# Designing an antibody Fv against Endonuclease V

The target is bacterial Endonuclease V: MLVALDVDYRVQGASAAGVVFRHWTDAAPARTCGAWVAQVEPYEPGAFFRRELPCLLAVLAEVQAPLRTVIVDGYVWLGEGEPGLGAHLHRALGGQVPVVGVAKKPFRAAPAVPVVRGGSQQPLFVTAIGTDTQAAAAQVAAMHGPHRLPTLLKLADRACRDAPTP

The starting Fv, with VH and VL each numbered sequentially: VH: QVQLVQSGAEVKKPGASVKVSCKVSGYLTILYITHWVRQAPGKGLEWMGGFSKVENEAIYAQKFQGRVTMTEDTSTDTAYMELSSLRSEDTAVYYCATSPYSTYISSRFDPWGRGTLVTVSS VL: QSALTQPPSASGSPGQSVTISCTGTSSNIGNTNSISWYQQHPGKAPKLMIYEVSKRPSGVPDRFSGSKSGNTASLTVSGLQAEDEADYYCSSLDSSTGTIVFGTGTKVTVL

Computed backbone of the complex, before any changes:
């Protein structure tokens, strides 16, 4: 299985969602998971992972299936050897599961592979750990949907936004 | 699926300590909080505390604060509960159980170990 | 440390419904959704039947239902069967302490 993760921050906490699917090119999920995080770390410039990592771990605990890839909204690497959100997640999972980061905005010296999709001139930026970055970028490029953001990544964003506050 | 295998029954004298183990098997076990719940013969369930590998931190019920230590050995995926200064009232079945990781404790315990009988007698 | 009150016993005939109450305070029932119910047969570990007030784990039949009103949570077992004869415990997160509390337990007898 693969899972695409996203988080929606609110006044009272954070809503995390996971979209679980079998093949990179799938148009629909096998299932969707959610978790609520009531105590969110304050935002720290340069250390965003401190806020988001606990949220990703909480929703991953709900997946309860063997995973061959985790996809996050953001960077695995912020520069050569400089860990971002995805690298911190990979380490927190004991290095057992490849992590692919798909970012919407460029970041200075990040070793990202740009992926242009749909009619958009603004690429997605792919980084990876535990798998080849060029191969991961090719898979992201092949994901279902006619738009810049793949169908299942857009579903992850919608799922975390649409979940009710407990 | 997470599976929990507990250490065998123990007999202790008052004033001693006991250390019960719970081996946690499954996929990505770091994503689970291990709890300890005891049940004296003919009595109800009593939560003792929980340990989060993610937070590397335990939270204890106030009744046991100062007598209980909960740890986890990540190299063996084994959780431990140590209870010191034992009394006859500590005679109970000691269960481990897991809940999904969260930044705060959840009462959602699934699965449970089979229990470890600890008998404290003089 | 027990703060949740349950009736000591409840009974019903096969096919009837039984409802078990679990009464606490605003901090451990009223203002939390972290409320669970456990079934325990003699000599066995507890089994999770309901979590988050009303959710059923996979494999638990829909004749088990949970609800909450004010400072009281309730478990209803409809279509009572002989195998439902067991001890039942509620549990909750106490928001004032950040710790878990169990109820006093209810023995359900199927007549």
């Amino acid at each position: 299985m693969l899972v695409a993760l996203d988080v929606d921050y609110r006044v009272q906490g954070a809503s995390a969602a996971g979209v679980v699917f079998r093949h990179w090119t799938d148009a629909a999920p096998a299932r969707t998971c959610g978790a609520w995080v009531a105590q969110v770390e304050p935002y720290e410039p340069g250390a965003f992972f401190r806020r988001e990592l606990p949220c990703l771990l909480a929703v991953l605990a709900e997946v309860q299936a063997p995973l061959r890839t985790v996809i996050v909204d953001g960077y695995v690497w912020l520069g050569e050897g400089e860990p971002g959100l995805g690298a911190h997640l990979h380490r927190a999972l004991g290095g057992q599961v490849p992590v692919v980061g798909v970012a919407k905005k460029p970041f200075r010296a990040a070793p990202a592979v740009p992926v242009v999709r749909g009619g958009s001139q603004q690429p997605l930026f792919v980084t990876a750990i535990g798998t080849d970055t060029q191969a991961a970028a090719a898979q992201v490029a092949a994901m279902h949907g006619p738009h810049r953001l793949p169908t299942l990544l857009k579903l992850a964003d919608r799922a975390c936004r649409d979940a009710p506050t407990p | 699926q997470v599976q929990l295998v507990q250490s065998g029954a123990e007999v202790k004298k008052p004033g001693a300590s006991v250390k019960v183990s719970c081996k946690v098997s499954g996929y990505l076990t770091i994503l689970y909080i291990t709890h300890w719940v005891r049940q004296a013969p003919g009595k109800g369930l009593e939560w003792m505390g929980g340990f989060s590998k993610v937070e590397n931190e335990a939270i204890y019920a106030q009744k046991f604060q100062g007598r209980v230590t909960m740890t986890e050995d990540t190299s063996t995926d084994t959780a431990y509960m140590e209870l010191s200064s034992l009394r006859s009232e500590d005679t109970a079945v000691y269960y481990c159980a897991t809940s999904p990781y969260s930044t705060y404790i959840s009462s959602r315990f699934d699965p449970w170990g089979r229990g470890t009988l600890v008998t404290v007698s003089s | 440390q027990s703060a949740l009150t349950q009736p000591p016993s409840a009974s019903g005939s096969p096919g009837q419904s039984v409802t078990i109450s679990c009464t606490g305070t605003s901090s451990n029932i009223g203002n939390t959704n972290s409320i669970s119910w456990y079934q325990q047969h003699p000599g066995k570990a507890p089994k999770l039947m309901i979590y988050e007030v009303s959710k059923r784990p996979s494999g638990v039949p829909d004749r088990f239902s949970g609800s909450k009103s004010g400072n009281t949570a309730s478990l209803t077992v409809s279509g009572l069967q002989a195998e439902d004869e067991a001890d039942y415990y509620c549990s909750s997160l106490d928001s004032s302490t950040g710790t878990i509390v169990f109820g006093t337990g209810t023995k359900v007898t199927v007549l």

All structures and binding outcomes here are computed predictions, and none has been tested by experiment.

Design 1. What does VH Y27D do? In the starting Fv, our first reference, this CDR-H1 tyrosine packs against target A65 and P66 and hydrogen-bonds to the backbone of L67. Result: The substitution is predicted to be strongly deleterious, with no reliable binding mode. A short, charged aspartate probably cannot replace the ring on this nonpolar loop.

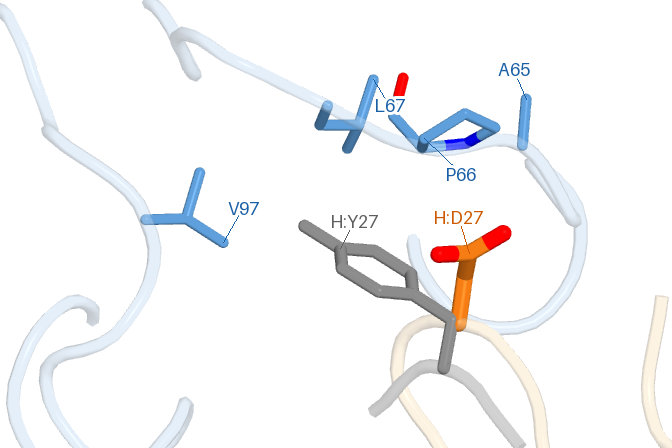
VH Y27D near target A65, P66, L67 and V97, with the old side chain gray, the new one orange and the target blue. The close-ups each come from a single predicted structure, whose polar contacts are dashed; the discussion ignores those that don't recur across predictions.

Design 2. How does VH Y101I fare? This CDR-H3 tyrosine lies against P54, L57 and A58 on a target helix. Result: Predicted binding falls sharply, and the Fv cannot be placed with confidence. Isoleucine is hydrophobic but may lack the reach to cover all three residues.

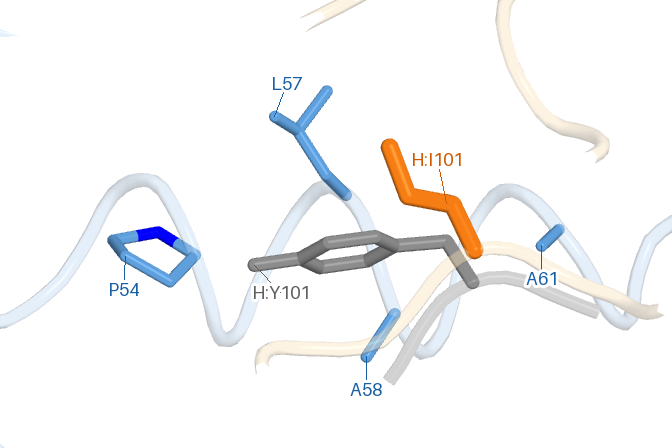
VH Y101I with target P54, L57, A58 and A61.

Design 3. What about VL N33T? The asparagine, in CDR-L1, only grazes target P166. Result: The change is predicted to be neutral and is not kept. Threonine makes no lasting contact, suggesting that the original one matters little.

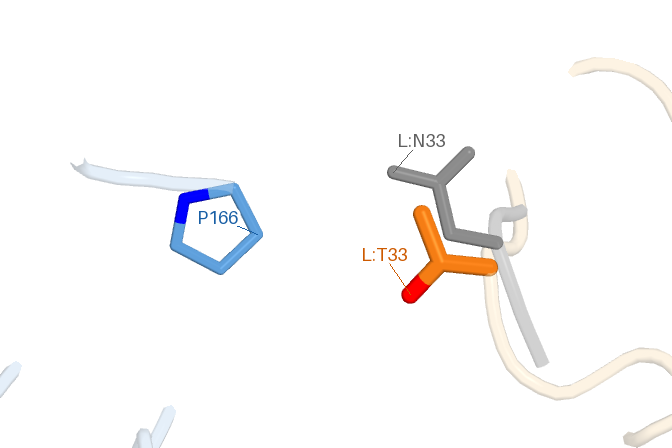
VL N33T beside target P166.

Design 4. What happens with VH Y104E? This CDR-H3 tyrosine rests on target A38. Result: The substitution is predicted to boost binding, and the design becomes the reference. Glutamate packs against target Q39, while VH Q1 gains packing and a backbone hydrogen bond with target Q64. A flexible polar side chain may suit this loop better than a bulky ring.

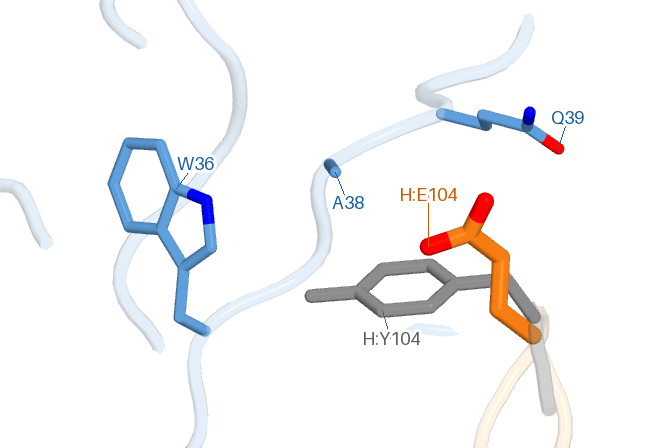
VH Y104E with target W36, A38 and Q39.

Design 5. Does reversing a charge with VH E57K matter? The CDR-H2 glutamate has no stable contact with the target. Result: The reversal is predicted to be beneficial and joins VH Y104E in the reference. Lysine makes no stable contact either, though VH T103 regains the packing on target V37 seen in the starting Fv. The contacts do not clearly explain the gain.

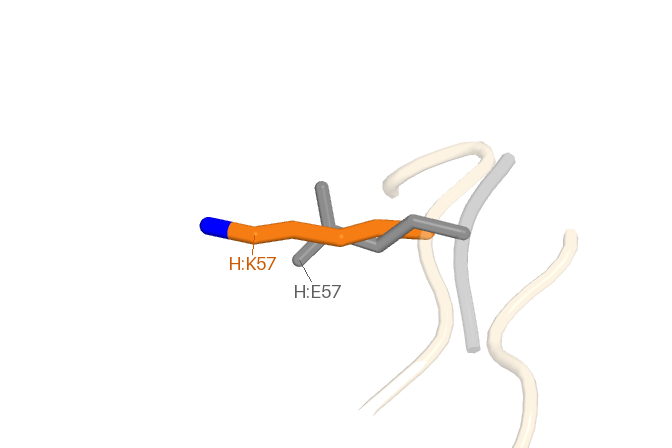
VH E57K, with no target residue close enough to draw.

Design 6. What is the effect of VH P100I? The CDR-H3 proline sits against target A61. Result: The substitution is predicted to diminish binding greatly. Isoleucine touches target A61 and Q64, and VH I30 packs on target A92. However, VH L31 loses target L93, and the salt bridge from VH R108 to target E62 breaks. Proline's compact, rigid ring probably holds the loop in a shape that supports the surrounding contacts.

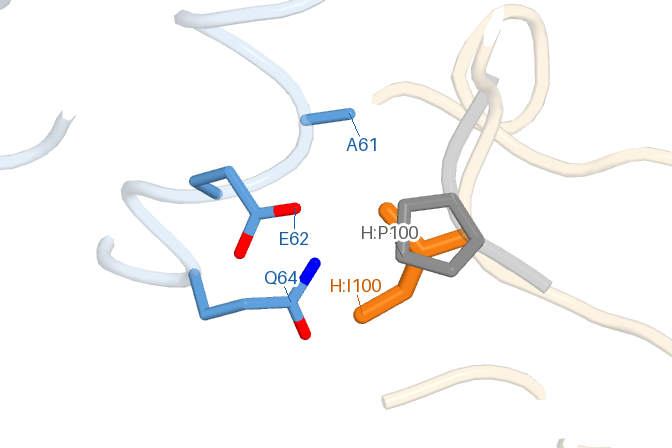
VH P100I with target A61, E62 and Q64.

Design 7. How does the pair VH P100I/T103K behave? In the reference, these CDR-H3 residues contact target A61 and V37, respectively. Result: Together they are predicted to be highly deleterious, leaving no dependable model of the complex. VH P100I is already costly alone, so the lysine's share is unclear.

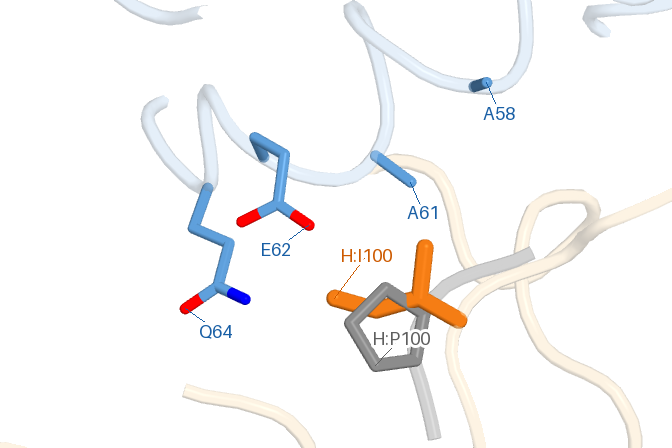
VH P100I, from the pair, with target A58, A61, E62 and Q64.

Design 8. What does VH T103I do by itself? The threonine packs against V37, on a target strand. Result: Binding is predicted to diminish. Isoleucine contacts target P54 instead, perhaps because it is too large to settle where threonine does.

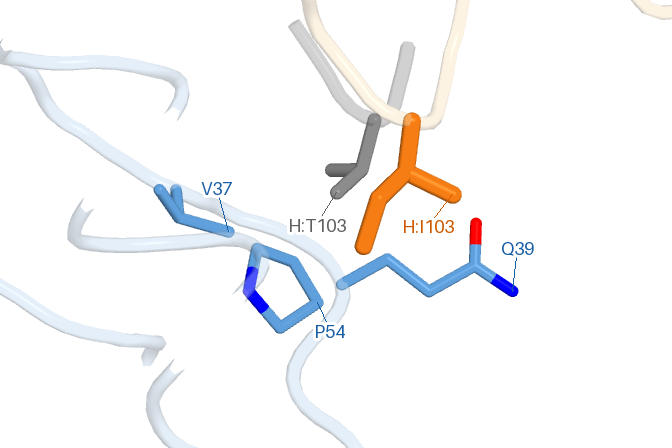
VH T103I with target V37, Q39 and P54.

Design 9. And VH T103A? This puts a smaller side chain in place of the same threonine next to target V37. Result: Alanine is also predicted to be deleterious, and it keeps no consistent contact. With both a larger and a smaller residue falling short, the site seems to favor threonine's size, and possibly its hydroxyl.

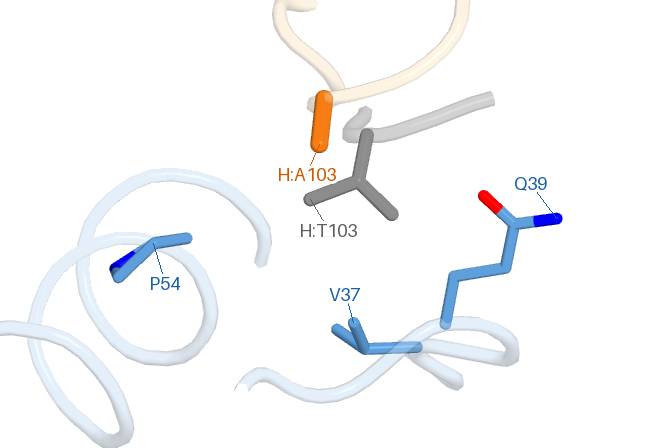
VH T103A with target V37, Q39 and P54.

Design 10. What comes of VH Y101L? Leucine replaces the ring covering target P54, L57 and A58. Result: The prediction is a steep loss of binding, without a credible docked structure. Leucine branches differently from isoleucine yet fails similarly, suggesting that hydrophobicity alone is insufficient.

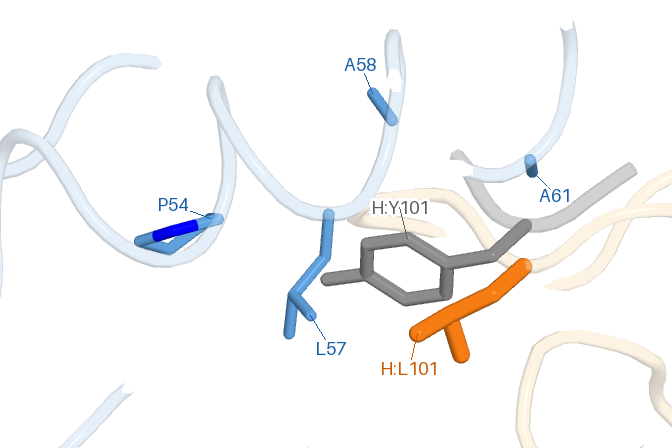
VH Y101L with target P54, L57, A58 and A61.

Design 11. How does the polar option VH Y101Q compare? The tyrosine's partners are again target P54, L57 and A58. Result: Glutamine is predicted to be severely deleterious, and no convincing complex emerges. It can form hydrogen bonds, but like leucine and isoleucine it lacks the broad aromatic face this patch appears to need.

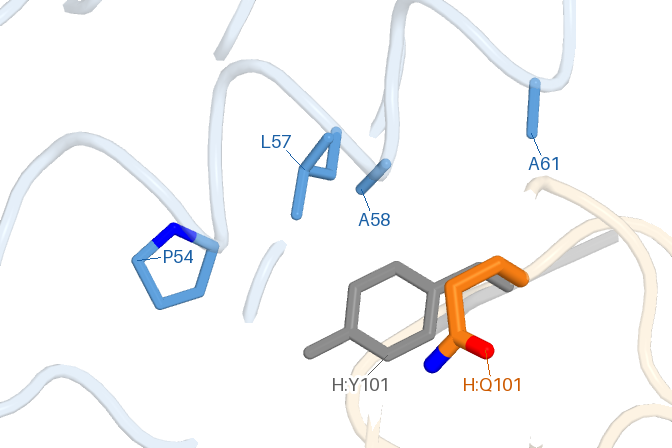
VH Y101Q with target P54, L57, A58 and A61.

Design 12. What about VH P100M/VL N33Q? The proline contacts target A61, and the asparagine brushes target P166. Result: The pair is predicted to diminish binding drastically, leaving the Fv's placement uncertain. Designs 3 and 6 make the lost proline the likelier cause, though neither substitution is tested alone.

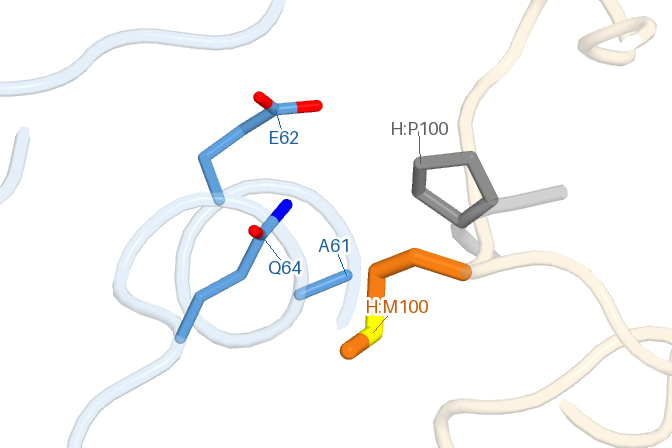
VH P100M, from the pair, with target A61, E62 and Q64.

Design 13. What does removing a charge with VH E104Q do? In the current reference, the glutamate packs against target Q39 and hydrogen-bonds to it. Result: The effect is predicted to be neutral, so glutamate stays. Glutamine holds no regular contact, which suggests that the gain in design 4 owes more to replacing tyrosine than to the charge or the contact with target Q39.

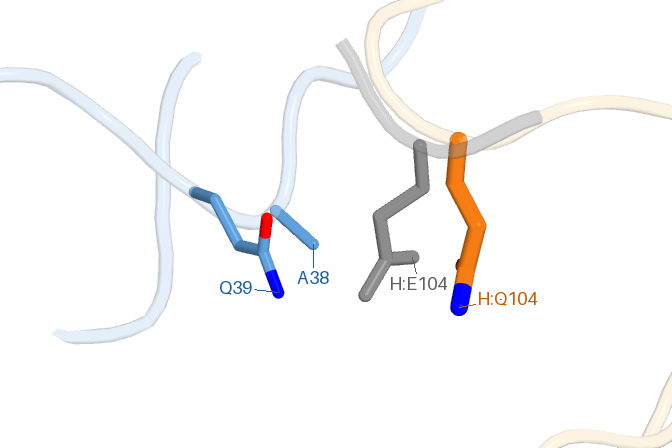
VH E104Q with target A38 and Q39.

Design 14. Does VL N33M make a difference? The asparagine has only its glancing contact with target P166. Result: Predicted binding is essentially unchanged, and the reference stands. Methionine also just skims that proline, so this position is probably too peripheral to matter much.

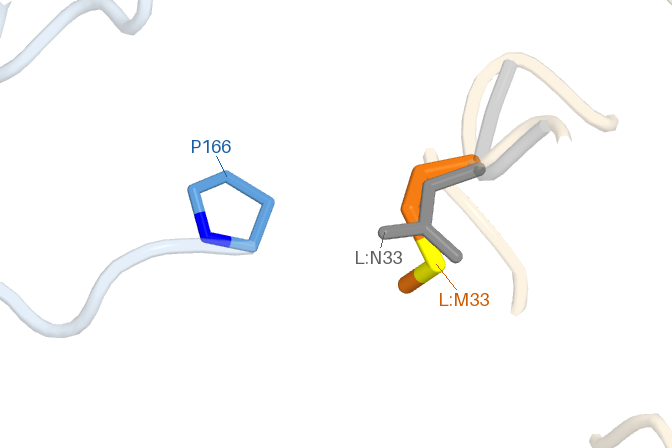
VL N33M beside target P166.

Design 15. How does VH I30V/VL L93R turn out? The CDR-H1 isoleucine lightly touches target A92, while the CDR-L3 leucine has no persistent target contact. Result: The combination is predicted to boost binding, and both substitutions enter the reference. Valine packs against target L93, while the VL arginine makes no stable contact. The smaller valine may fit this helix better, but the two effects cannot be separated.

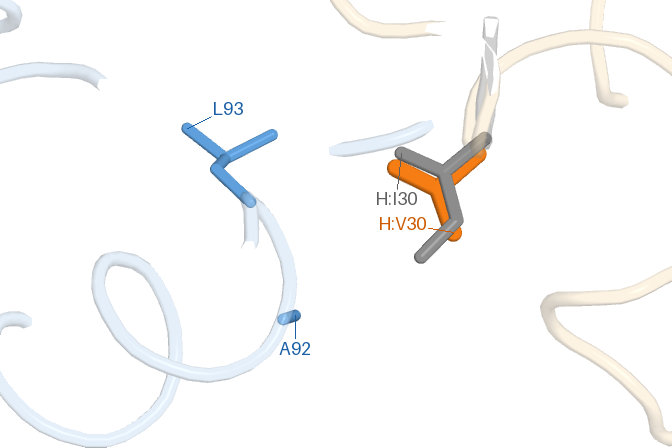
VH I30V, from the pair, with target A92 and L93.

Design 16. What happens with VH Y27F/P100Y? The tyrosine packs on target A65 and P66 and bonds to the L67 backbone, while the proline contacts target A61. Result: The pair is predicted to be strongly deleterious, and the Fv shifts. Phenylalanine moves to target Q96 and V97, and the new tyrosine touches target A61 and Q64. VH G26 and L28 gain backbone hydrogen bonds to target Q96, and VH V30 reaches target L57. Meanwhile, VH L28, L31 and Y101 lose their packing on target Q96, L93 and L57, respectively. The missing hydroxyl, the replaced proline or both could be responsible.

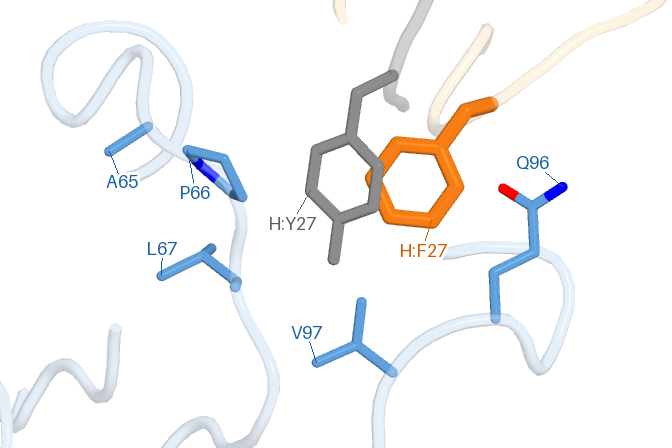
VH Y27F, from the pair, with target A65, P66, L67, Q96 and V97.

Design 17. How does VH Y101L fare in the updated reference? The tyrosine still covers target P54, L57 and A58. Result: Leucine is again predicted to diminish binding sharply, with no trustworthy binding mode. The gains from design 15 apparently cannot compensate for losing the ring.

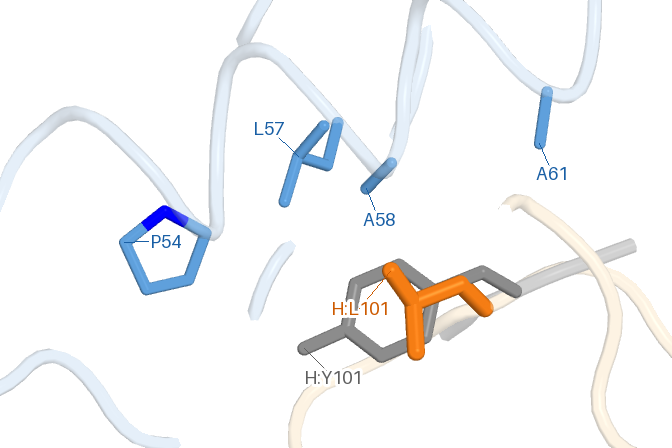
VH Y101L in the updated reference, with target P54, L57, A58 and A61.

The best overall is design 15, which carries VH I30V/E57K/Y104E and VL L93R. It has a confidently modelled interface and is predicted to bind far better than the starting Fv.

Its sequence is: VH: QVQLVQSGAEVKKPGASVKVSCKVSGYLTVLYITHWVRQAPGKGLEWMGGFSKVENKAIYAQKFQGRVTMTEDTSTDTAYMELSSLRSEDTAVYYCATSPYSTEISSRFDPWGRGTLVTVSS VL: QSALTQPPSASGSPGQSVTISCTGTSSNIGNTNSISWYQQHPGKAPKLMIYEVSKRPSGVPDRFSGSKSGNTASLTVSGLQAEDEADYYCSSRDSSTGTIVFGTGTKVTVL

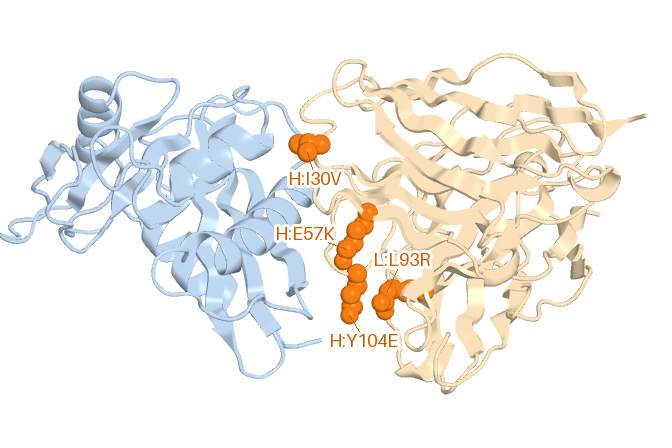
The final complex, with the target pale blue, the binder pale orange and side chains that differ from the start as orange spheres.

So what does this target want? The predictions favor a largely hydrophobic interface carried by VH. On the target helix spanning P54 to E62, they favor tyrosine at VH 101, proline at VH 100 and a salt bridge from VH R108 to target E62. Flanking these, VH Y27 offers a ring and a hydrogen bond to the target's A65 to L67 loop, and the small VH T103 fits against target V37.

Aliphatic side chains complete the modelled interface. VH L31 contacts target L57, L60, A61 and L93, VH L28 covers target L93, Q96 and V97, VH V30 meets target L93, and VH V54 meets target L57. VH L28, L31, V54 and R108 are never varied, so their roles are inferred from contacts alone.

At the edges, the predictions favor glutamate or glutamine over tyrosine at VH 104, lysine over glutamate at VH 57, and VH V30 together with VL R93, while VL 33 tolerates threonine or methionine. They argue against aspartate at VH 27, nonaromatic residues at VH 101, replacing the proline at VH 100, and enlarging or trimming VH T103. New contacts are not enough when they come at the expense of the central ones.